Designing a nanobody against a phage tail assembly protein

A glutamate sits on a helix of this phage tail assembly protein from Gammaproteobacteria, with several side chains of the starting nanobody gathered around it. Every structure and change in binding described here comes from computation, with no measurement to confirm it.

Target: MENPNSATITLNVPIKTSDKPIGSFTMRKPSAGELRGVKLFDMMQGDTAAYIEVLPRVTNPALTKGQAASLDLSDILQVMEKVGDWFAGKSESTPAA

Starting nanobody: QVQLVESGGGSVQAGGSLRLSCVASGDTFSIAVLGWFRQAPGKEREGVAALFVRRGFSYYADSVKGRFTVSLDNAKNTVYLQMNSLKPEDTALYYCAALVSVEYSSGGTKYEWYWGQGTQVTVSA

A model of the two together, with the target as the first chain:
Amino acid sequence: MENPNSATITLNVPIKTSDKPIGSFTMRKPSAGELRGVKLFDMMQGDTAAYIEVLPRVTNPALTKGQAASLDLSDILQVMEKVGDWFAGKSESTPAA
Amino acid sequence: QVQLVESGGGSVQAGGSLRLSCVASGDTFSIAVLGWFRQAPGKEREGVAALFVRRGFSYYADSVKGRFTVSLDNAKNTVYLQMNSLKPEDTALYYCAALVSVEYSSGGTKYEWYWGQGTQVTVSA
């Protein structure tokens, strides 16, 4: 069943592991605790370093920082868009859809 | 549900410029990201540039920053990649790509990438 605070990310380029490649993972909307040490503004502006810190905290299977850093651009762009979708519409000026 | 047609590829000497175009058609309202990717023979496909349509934010790979510019003409549903100061290392098949978000009545949002056929860029020393 769909959960608006969770998303399945199907990877265009699977993450290599010592065993089977990771072809998809689920990601949940970060909580305040899961954003510890990371500014939401940086994530909304496409700062990949912010995603490398947060993805291990919110993914299943849990990605390592190295795995998060290895994501193909097409896959990190999916993640960035979903994060933007979760946090769009706050009191900041958001363009009309 | 989205079709992408690239054009503007060709051969150029190092230091030259090319502008790639990509016309999107179909259900273009659902496009969230428009991007350019490239693949050289024997190498993995890599991302070059992307535009987050509704947020107006652009992303560039480090190897092309300052040389390439992505832009969008909404009236024509056309994304461009202006490529300046081209190097032999830029030689590749360049793909336009669109990330589409689709809401289903059963709930949830699904993301799908749609890809063009590619346009060849060849940069000679």

Numbering runs sequentially along each chain, not by an antibody scheme. The glutamate is target Glu81. Edited residues are always the nanobody's, and their contact partners the target's. Each design is compared with the parent, the best so far, and replaces it only if it does better.

Tyr111, in the CDR3 loop, rests on target Glu81 and Lys82. Is predicted binding preserved, improved or reduced following tyrosine 111 to asparagine?

Result: Reduced. Asn111 only grazes Ile9 and Gln78. It probably cannot replace a broad ring lying along the carbon stems of charged side chains.

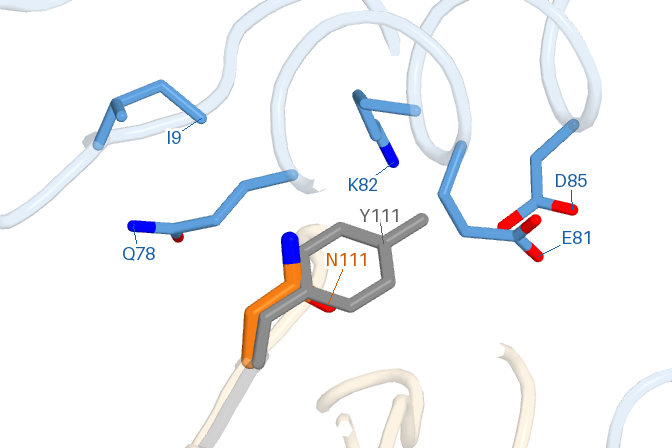
Tyrosine 111 to asparagine near target Gln78, Glu81 and Lys82, with the old side chain gray, the new one orange and target residues blue. The close-ups each come from a single predicted structure, whose polar contacts are dashed; some don't hold up in repeat predictions, and the text doesn't count them.

In CDR3, Leu99 touches Gln78 and Glu81, while Trp113 covers Ser74, Leu77 and Gln78 and hydrogen-bonds to Ser74's backbone. What do leucine 99 to asparagine and tryptophan 113 to proline do to predicted affinity?

Result: They lower it sharply, leaving no reliable placement on the target. Shrinking both hydrophobic side chains may uncover too much of the helix.

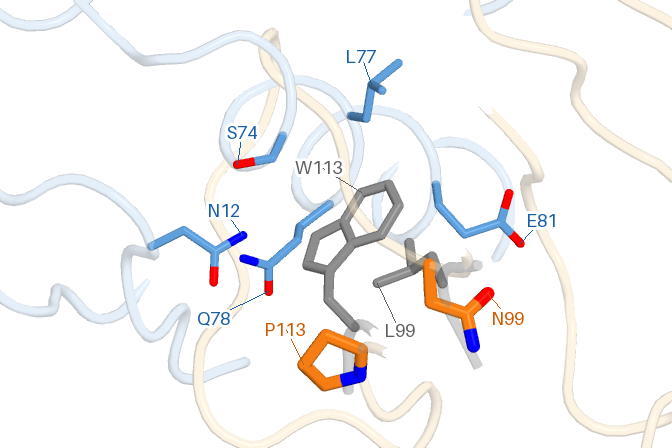
Leucine 99 to asparagine and tryptophan 113 to proline, laid onto the parent's pose near target Ser74, Leu77 and Gln78.

Leu99 and Tyr111 both touch Glu81. Is modelled binding better after leucine 99 to arginine and tyrosine 111 to threonine, or not?

Result: Not. It is far worse, and the complex is uncertain. Arginine could in principle pair with glutamate, but any such gain seems outweighed by lost packing.

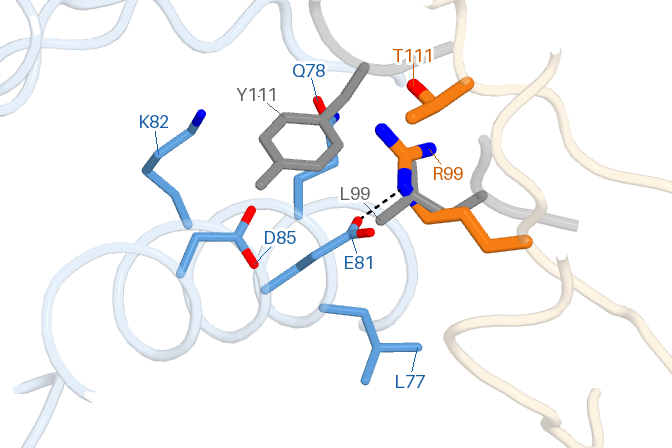
Leucine 99 to arginine and tyrosine 111 to threonine near target Gln78, Glu81 and Lys82.

Ser105 in CDR3 has no stable partner, while Trp113 lies across Ser74, Leu77 and Gln78. Does predicted binding rise after serine 105 to methionine and tryptophan 113 to asparagine?

Result: Yes, it rises, and both edits enter the parent. Asn113 hydrogen-bonds to target Asn12, while Met105 finds no lasting contact. Nanobody Val33 now touches Glu81, and Phe37 reaches Leu77. The smaller residue may let the binder settle differently, though neither edit can be credited alone.

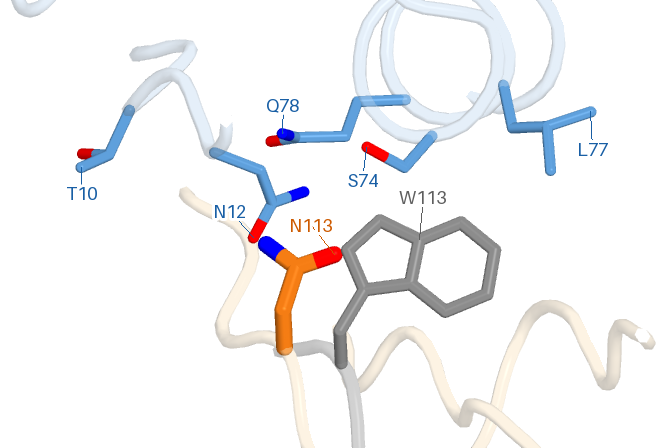
Tryptophan 113 to asparagine near target Asn12, Ser74, Leu77 and Gln78.

Arg55 in CDR2 now hydrogen-bonds to Met44's backbone and touches Gly84; Thr109 in CDR3 leans on and hydrogen-bonds to Lys82. With arginine 55 to glutamate and threonine 109 to glutamate, is predicted binding stronger or weaker?

Result: Much weaker, with no dependable pose. Two new acids near target Glu81 and Asp85 may be repelled.

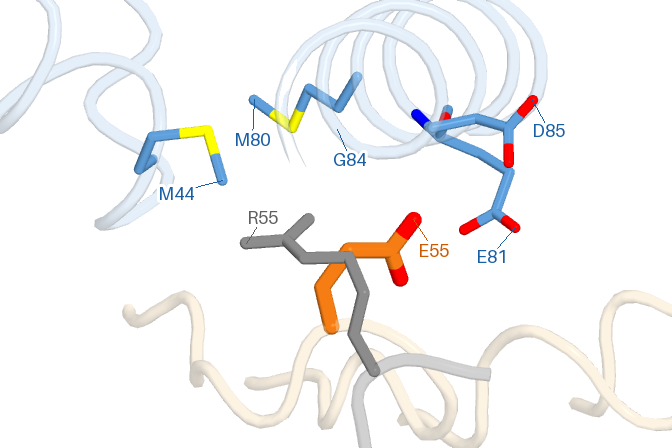
Arginine 55 to glutamate near target Met44, Glu81, Gly84 and Asp85.

Phe52 in CDR2 sits against Leu77, Met80 and Glu81; Met105 has no regular partner. Is a design with phenylalanine 52 to tryptophan and methionine 105 to aspartate worth pursuing?

Result: No, it is predicted to bind far worse and cannot be placed confidently. The larger ring may crowd a snug patch, or the added acid may be unwelcome.

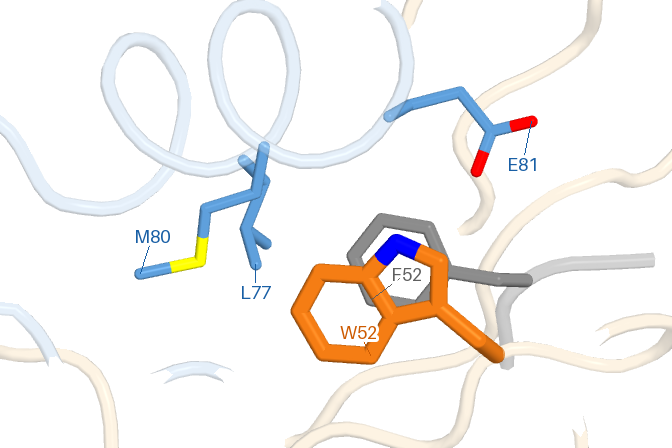
Phenylalanine 52 to tryptophan beside target Leu77, Met80 and Glu81.

Lys110 in CDR3 makes no consistent contact. Does lysine 110 to asparagine preserve, improve or reduce computed binding?

Result: It reduces it. Asn110 just brushes Thr8, so the contacts offer little explanation. Losing positive charge near an acidic site is one possibility.

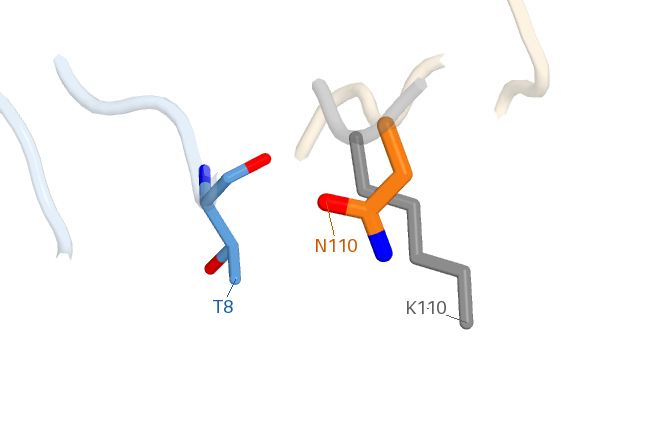
Lysine 110 to asparagine near target Thr8.

Gly108 in CDR3 skims Glu2, Asn3, Pro4 and Ser6, and Tyr111 lies on Gln78, Glu81 and Lys82. What happens to expected affinity with glycine 108 to glutamate and tyrosine 111 to proline?

Result: It drops. The nanobody adopts a different pose, with Pro111 against Leu73 and Glu108 unengaged. Losing the ring, the glycine's flexibility or both may unseat the loop.

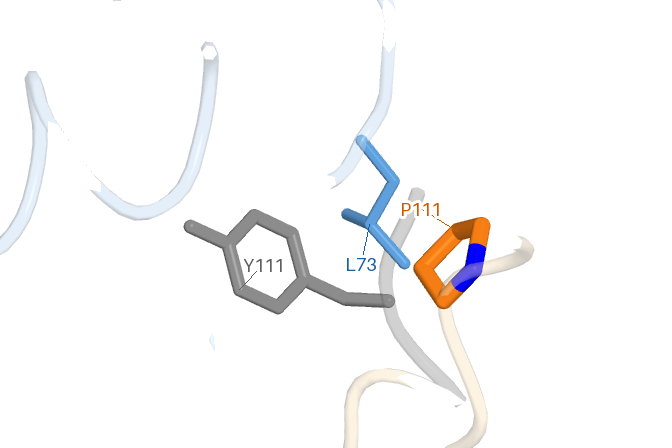
Tyrosine 111 to proline near target Leu73, with the parent laid onto the new pose.

In this parent, Leu99 rests against Gln78. Is predicted binding better after leucine 99 to phenylalanine, or not?

Result: Better, yes, and this becomes the parent. Phe99 spans Ser74, Leu77 and Gln78, the surface Trp113 once covered. The pose shifts, Asn113 gains a hydrogen bond to Gln78, and nanobody Arg54 loses its salt bridge to Glu81. Fuller coverage of the helix apparently outweighs that loss.

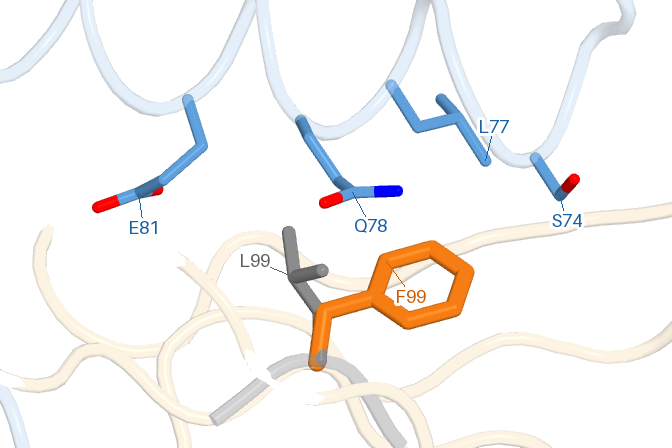
Leucine 99 to phenylalanine against target Ser74, Leu77 and Gln78.

Phe57 in CDR2 touches Gln45, and Tyr111 now contacts Ile9, Gln78, Glu81 and Lys82. Does modelled binding rise after phenylalanine 57 to tyrosine and tyrosine 111 to alanine?

Result: No, it falls steeply, and no convincing complex emerges. Alanine probably leaves a gap between the target's strand and helix, although the new hydroxyl at 57 could contribute.

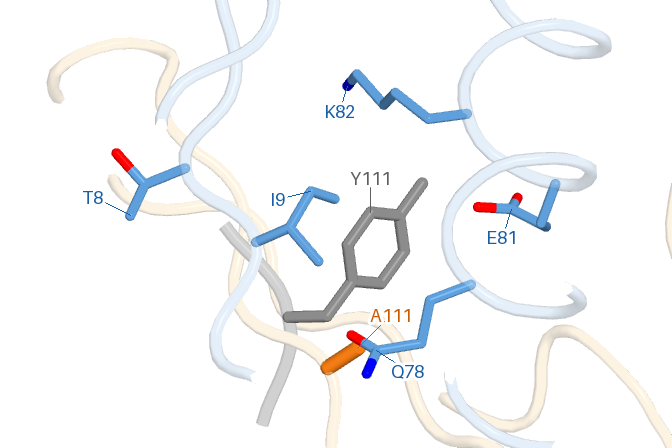
Tyrosine 111 to alanine near target Ile9, Gln78, Glu81 and Lys82.

Arg55 now lies against Gly84. Is predicted binding stronger or weaker with arginine 55 to histidine?

Result: Much weaker. His55 hydrogen-bonds to Glu81's backbone and touches Gly84 and Asp85. As the pose shifts, nanobody Phe57 gains Met44 and Ala88, and Tyr104 gains Thr10, but Ala32 and Val33 leave Glu81, and Phe37 leaves Ser74. The new contacts seem to cost the central fit, and arginine's charge may be missed.

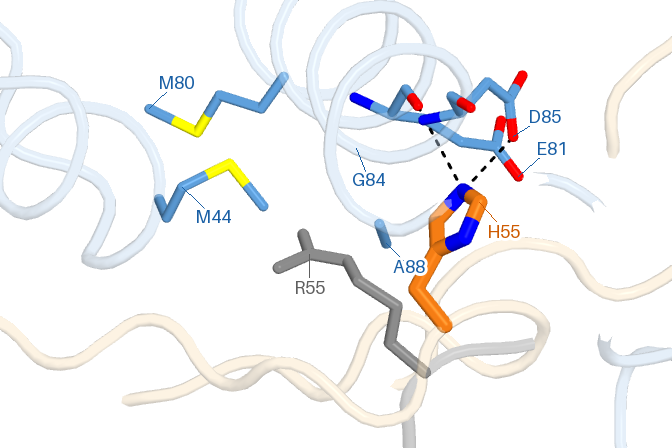
Arginine 55 to histidine near target Glu81, Gly84 and Asp85.

Ser30 in CDR1 has no steady partner. Thr109 pairs backbones with Ser6 and Thr8, and both touches and hydrogen-bonds to Lys82. Are serine 30 to asparagine and threonine 109 to histidine worth pursuing?

Result: No, predicted binding is far worse. Asn30 stays unengaged. His109 keeps the Thr8 pairing and Lys82 contact but loses the hydrogen bonds to Ser6 and Lys82. Nanobody Tyr104, Gly108 and Tyr111 also let go of Glu2, Asn3 and Ile9, respectively. Threonine, which favors strands, probably holds this stretch in line better.

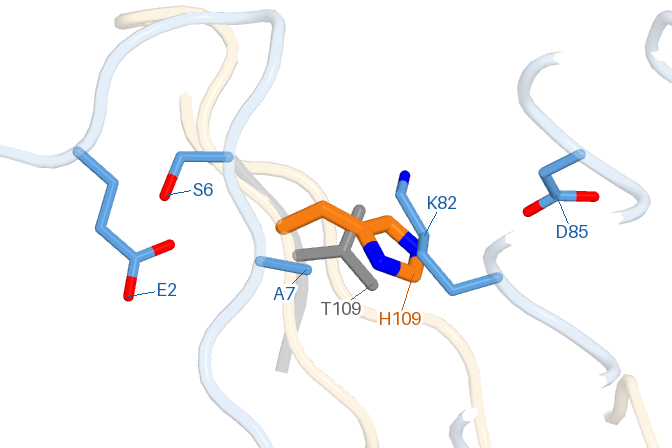
Threonine 109 to histidine near target Ser6, Ala7 and Lys82.

Gly107 in CDR3 lightly brushes Asn3 and Pro4. Is computed binding preserved, improved or reduced following glycine 107 to tyrosine?

Result: Greatly reduced, with no trustworthy pose. A large ring may not fit so close to the target's N-terminal segment.

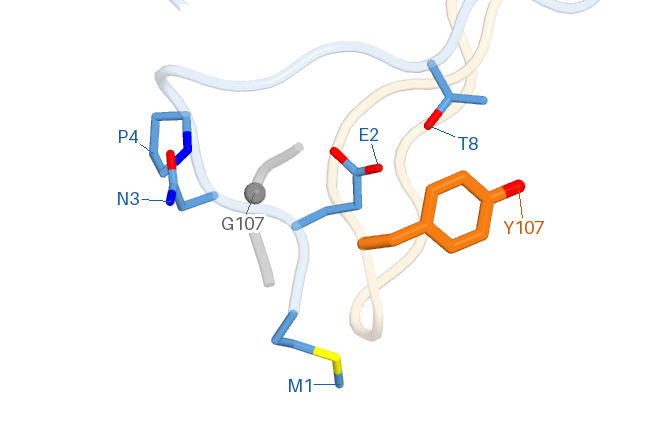
Glycine 107 to tyrosine, laid onto the parent's pose near target Asn3, Pro4 and Thr8.

Phe57 touches Gln45, while Tyr111 links Ile9 with the Glu81 helix. What do phenylalanine 57 to serine and tyrosine 111 to glutamate do to predicted affinity?

Result: They lower it severely, and the placement becomes unreliable. Both rings disappear and an acid arrives near Glu81; either change could be responsible.

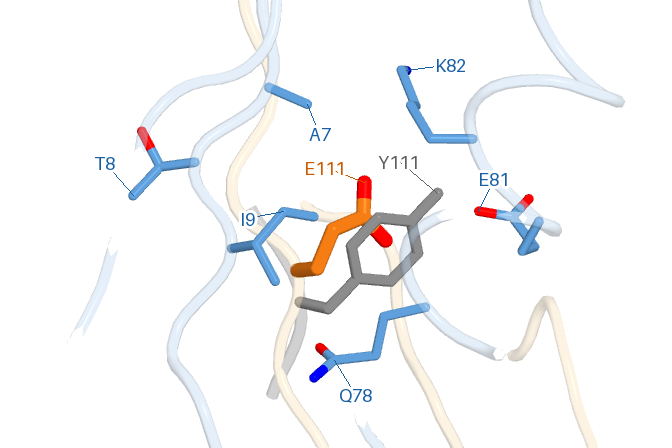
Tyrosine 111 to glutamate near target Ile9, Glu81 and Lys82.

Phe99 covers Ser74, Leu77 and Gln78, and Asn113 hydrogen-bonds to Asn12 and Gln78. Is modelled binding better after phenylalanine 99 to leucine and asparagine 113 to tryptophan, or not?

Result: Not. It is far worse. Both restored residues resume their original contacts, and nanobody Arg54 and Arg55 form salt bridges with Glu81. But CDR3 loses its contact with Glu2 and its backbone bonds to Asn3 and Ser6, suggesting that this grip matters more than the bridges.

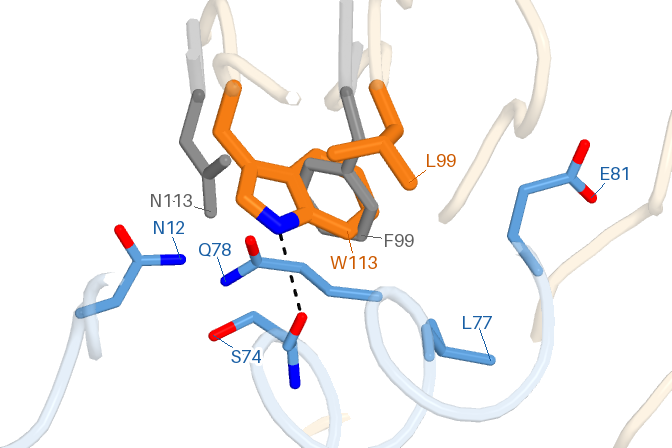
Phenylalanine 99 to leucine and asparagine 113 to tryptophan near target Asn12, Ser74, Leu77 and Gln78.

Ala32 in CDR1 touches Glu81, and Phe99 spans Ser74, Leu77 and Gln78. Does predicted binding rise after alanine 32 to histidine and phenylalanine 99 to leucine?

Result: No, it falls a long way. His32 hydrogen-bonds to Glu81 and Arg55 forms a salt bridge with it, but Leu99 touches only Gln78. The pose shifts and CDR3 loses bonds to Glu2 and Asn3. Extra polar bonds to Glu81 again seem poor compensation.

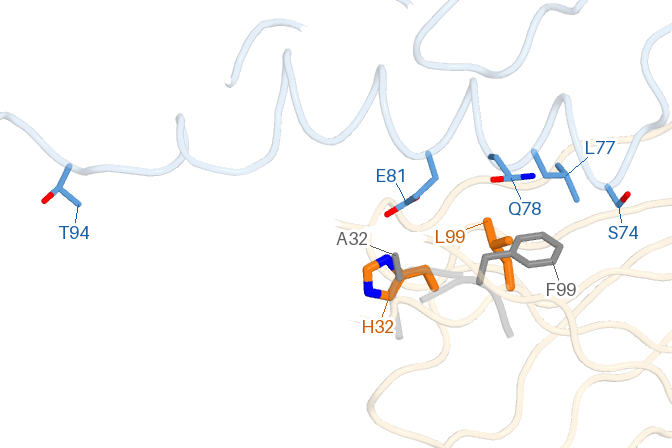
Alanine 32 to histidine and phenylalanine 99 to leucine near target Leu77, Gln78 and Glu81.

Tyr104 in CDR3 rests on Glu2, and Gly107 skims Asn3 and Pro4. With tyrosine 104 to threonine and glycine 107 to valine, is expected binding stronger or weaker?

Result: Stronger, and both edits are kept. Thr104 pairs backbones with Asn3, Val107 nestles against Thr8 with a backbone hydrogen bond, and Thr109 gains Ala7. Nanobody Ser106 releases Glu2, and Gly108 releases Asn3. These compact, branched residues may suit an extended loop beside the target's strand, though their contributions cannot be separated.

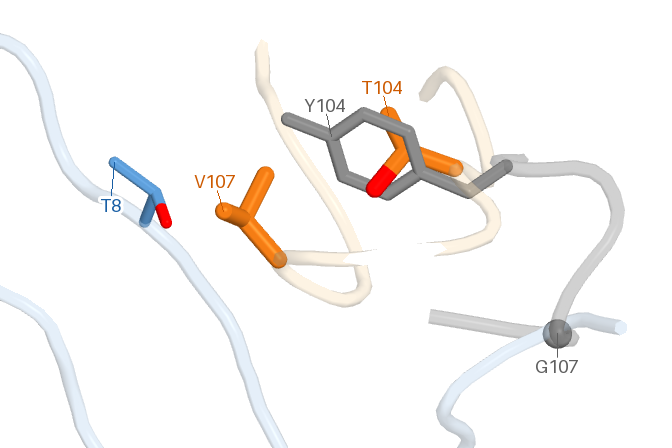
Glycine 107 to valine and tyrosine 104 to threonine near target Thr8, with the parent laid onto the new pose.

This design is the best overall, with a confidently modelled interface and far better predicted binding than the start. It carries Phe99, Thr104, Met105, Val107 and Asn113.

Final nanobody: QVQLVESGGGSVQAGGSLRLSCVASGDTFSIAVLGWFRQAPGKEREGVAALFVRRGFSYYADSVKGRFTVSLDNAKNTVYLQMNSLKPEDTALYYCAAFVSVETMSVGTKYENYWGQGTQVTVSA

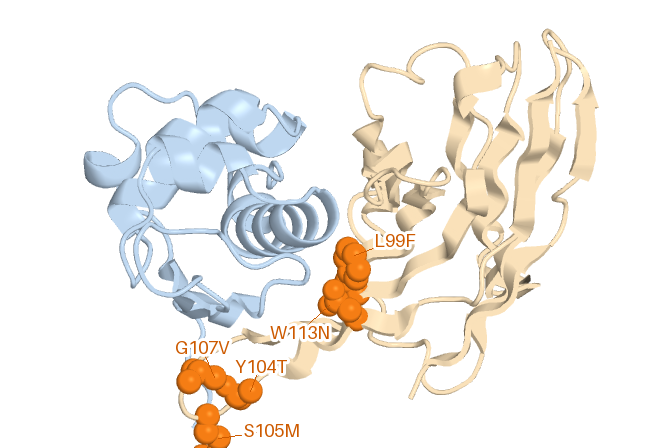
The final complex, with the target pale blue, the nanobody pale orange and side chains differing from the start as orange spheres.

What does this target want? Along its helix from Ser74 to Lys82, the predictions favor aromatic cover: phenylalanine at nanobody positions 52 and 99, and tyrosine at 111. Beside Phe99, they favor asparagine at 113, bonding to target Asn12 and Gln78, and near Gly84 they favor arginine at 55. Along the target's N-terminal segment, they favor backbone pairing by small, branched residues at 104, 107 and 109.

The predictions argue against removing the ring at 111, putting bulky rings at 107 or 109, or chasing polar bonds to Glu81 at the expense of packing and backbone pairing. Every design with an added acid also fares worse, although each carries a second edit.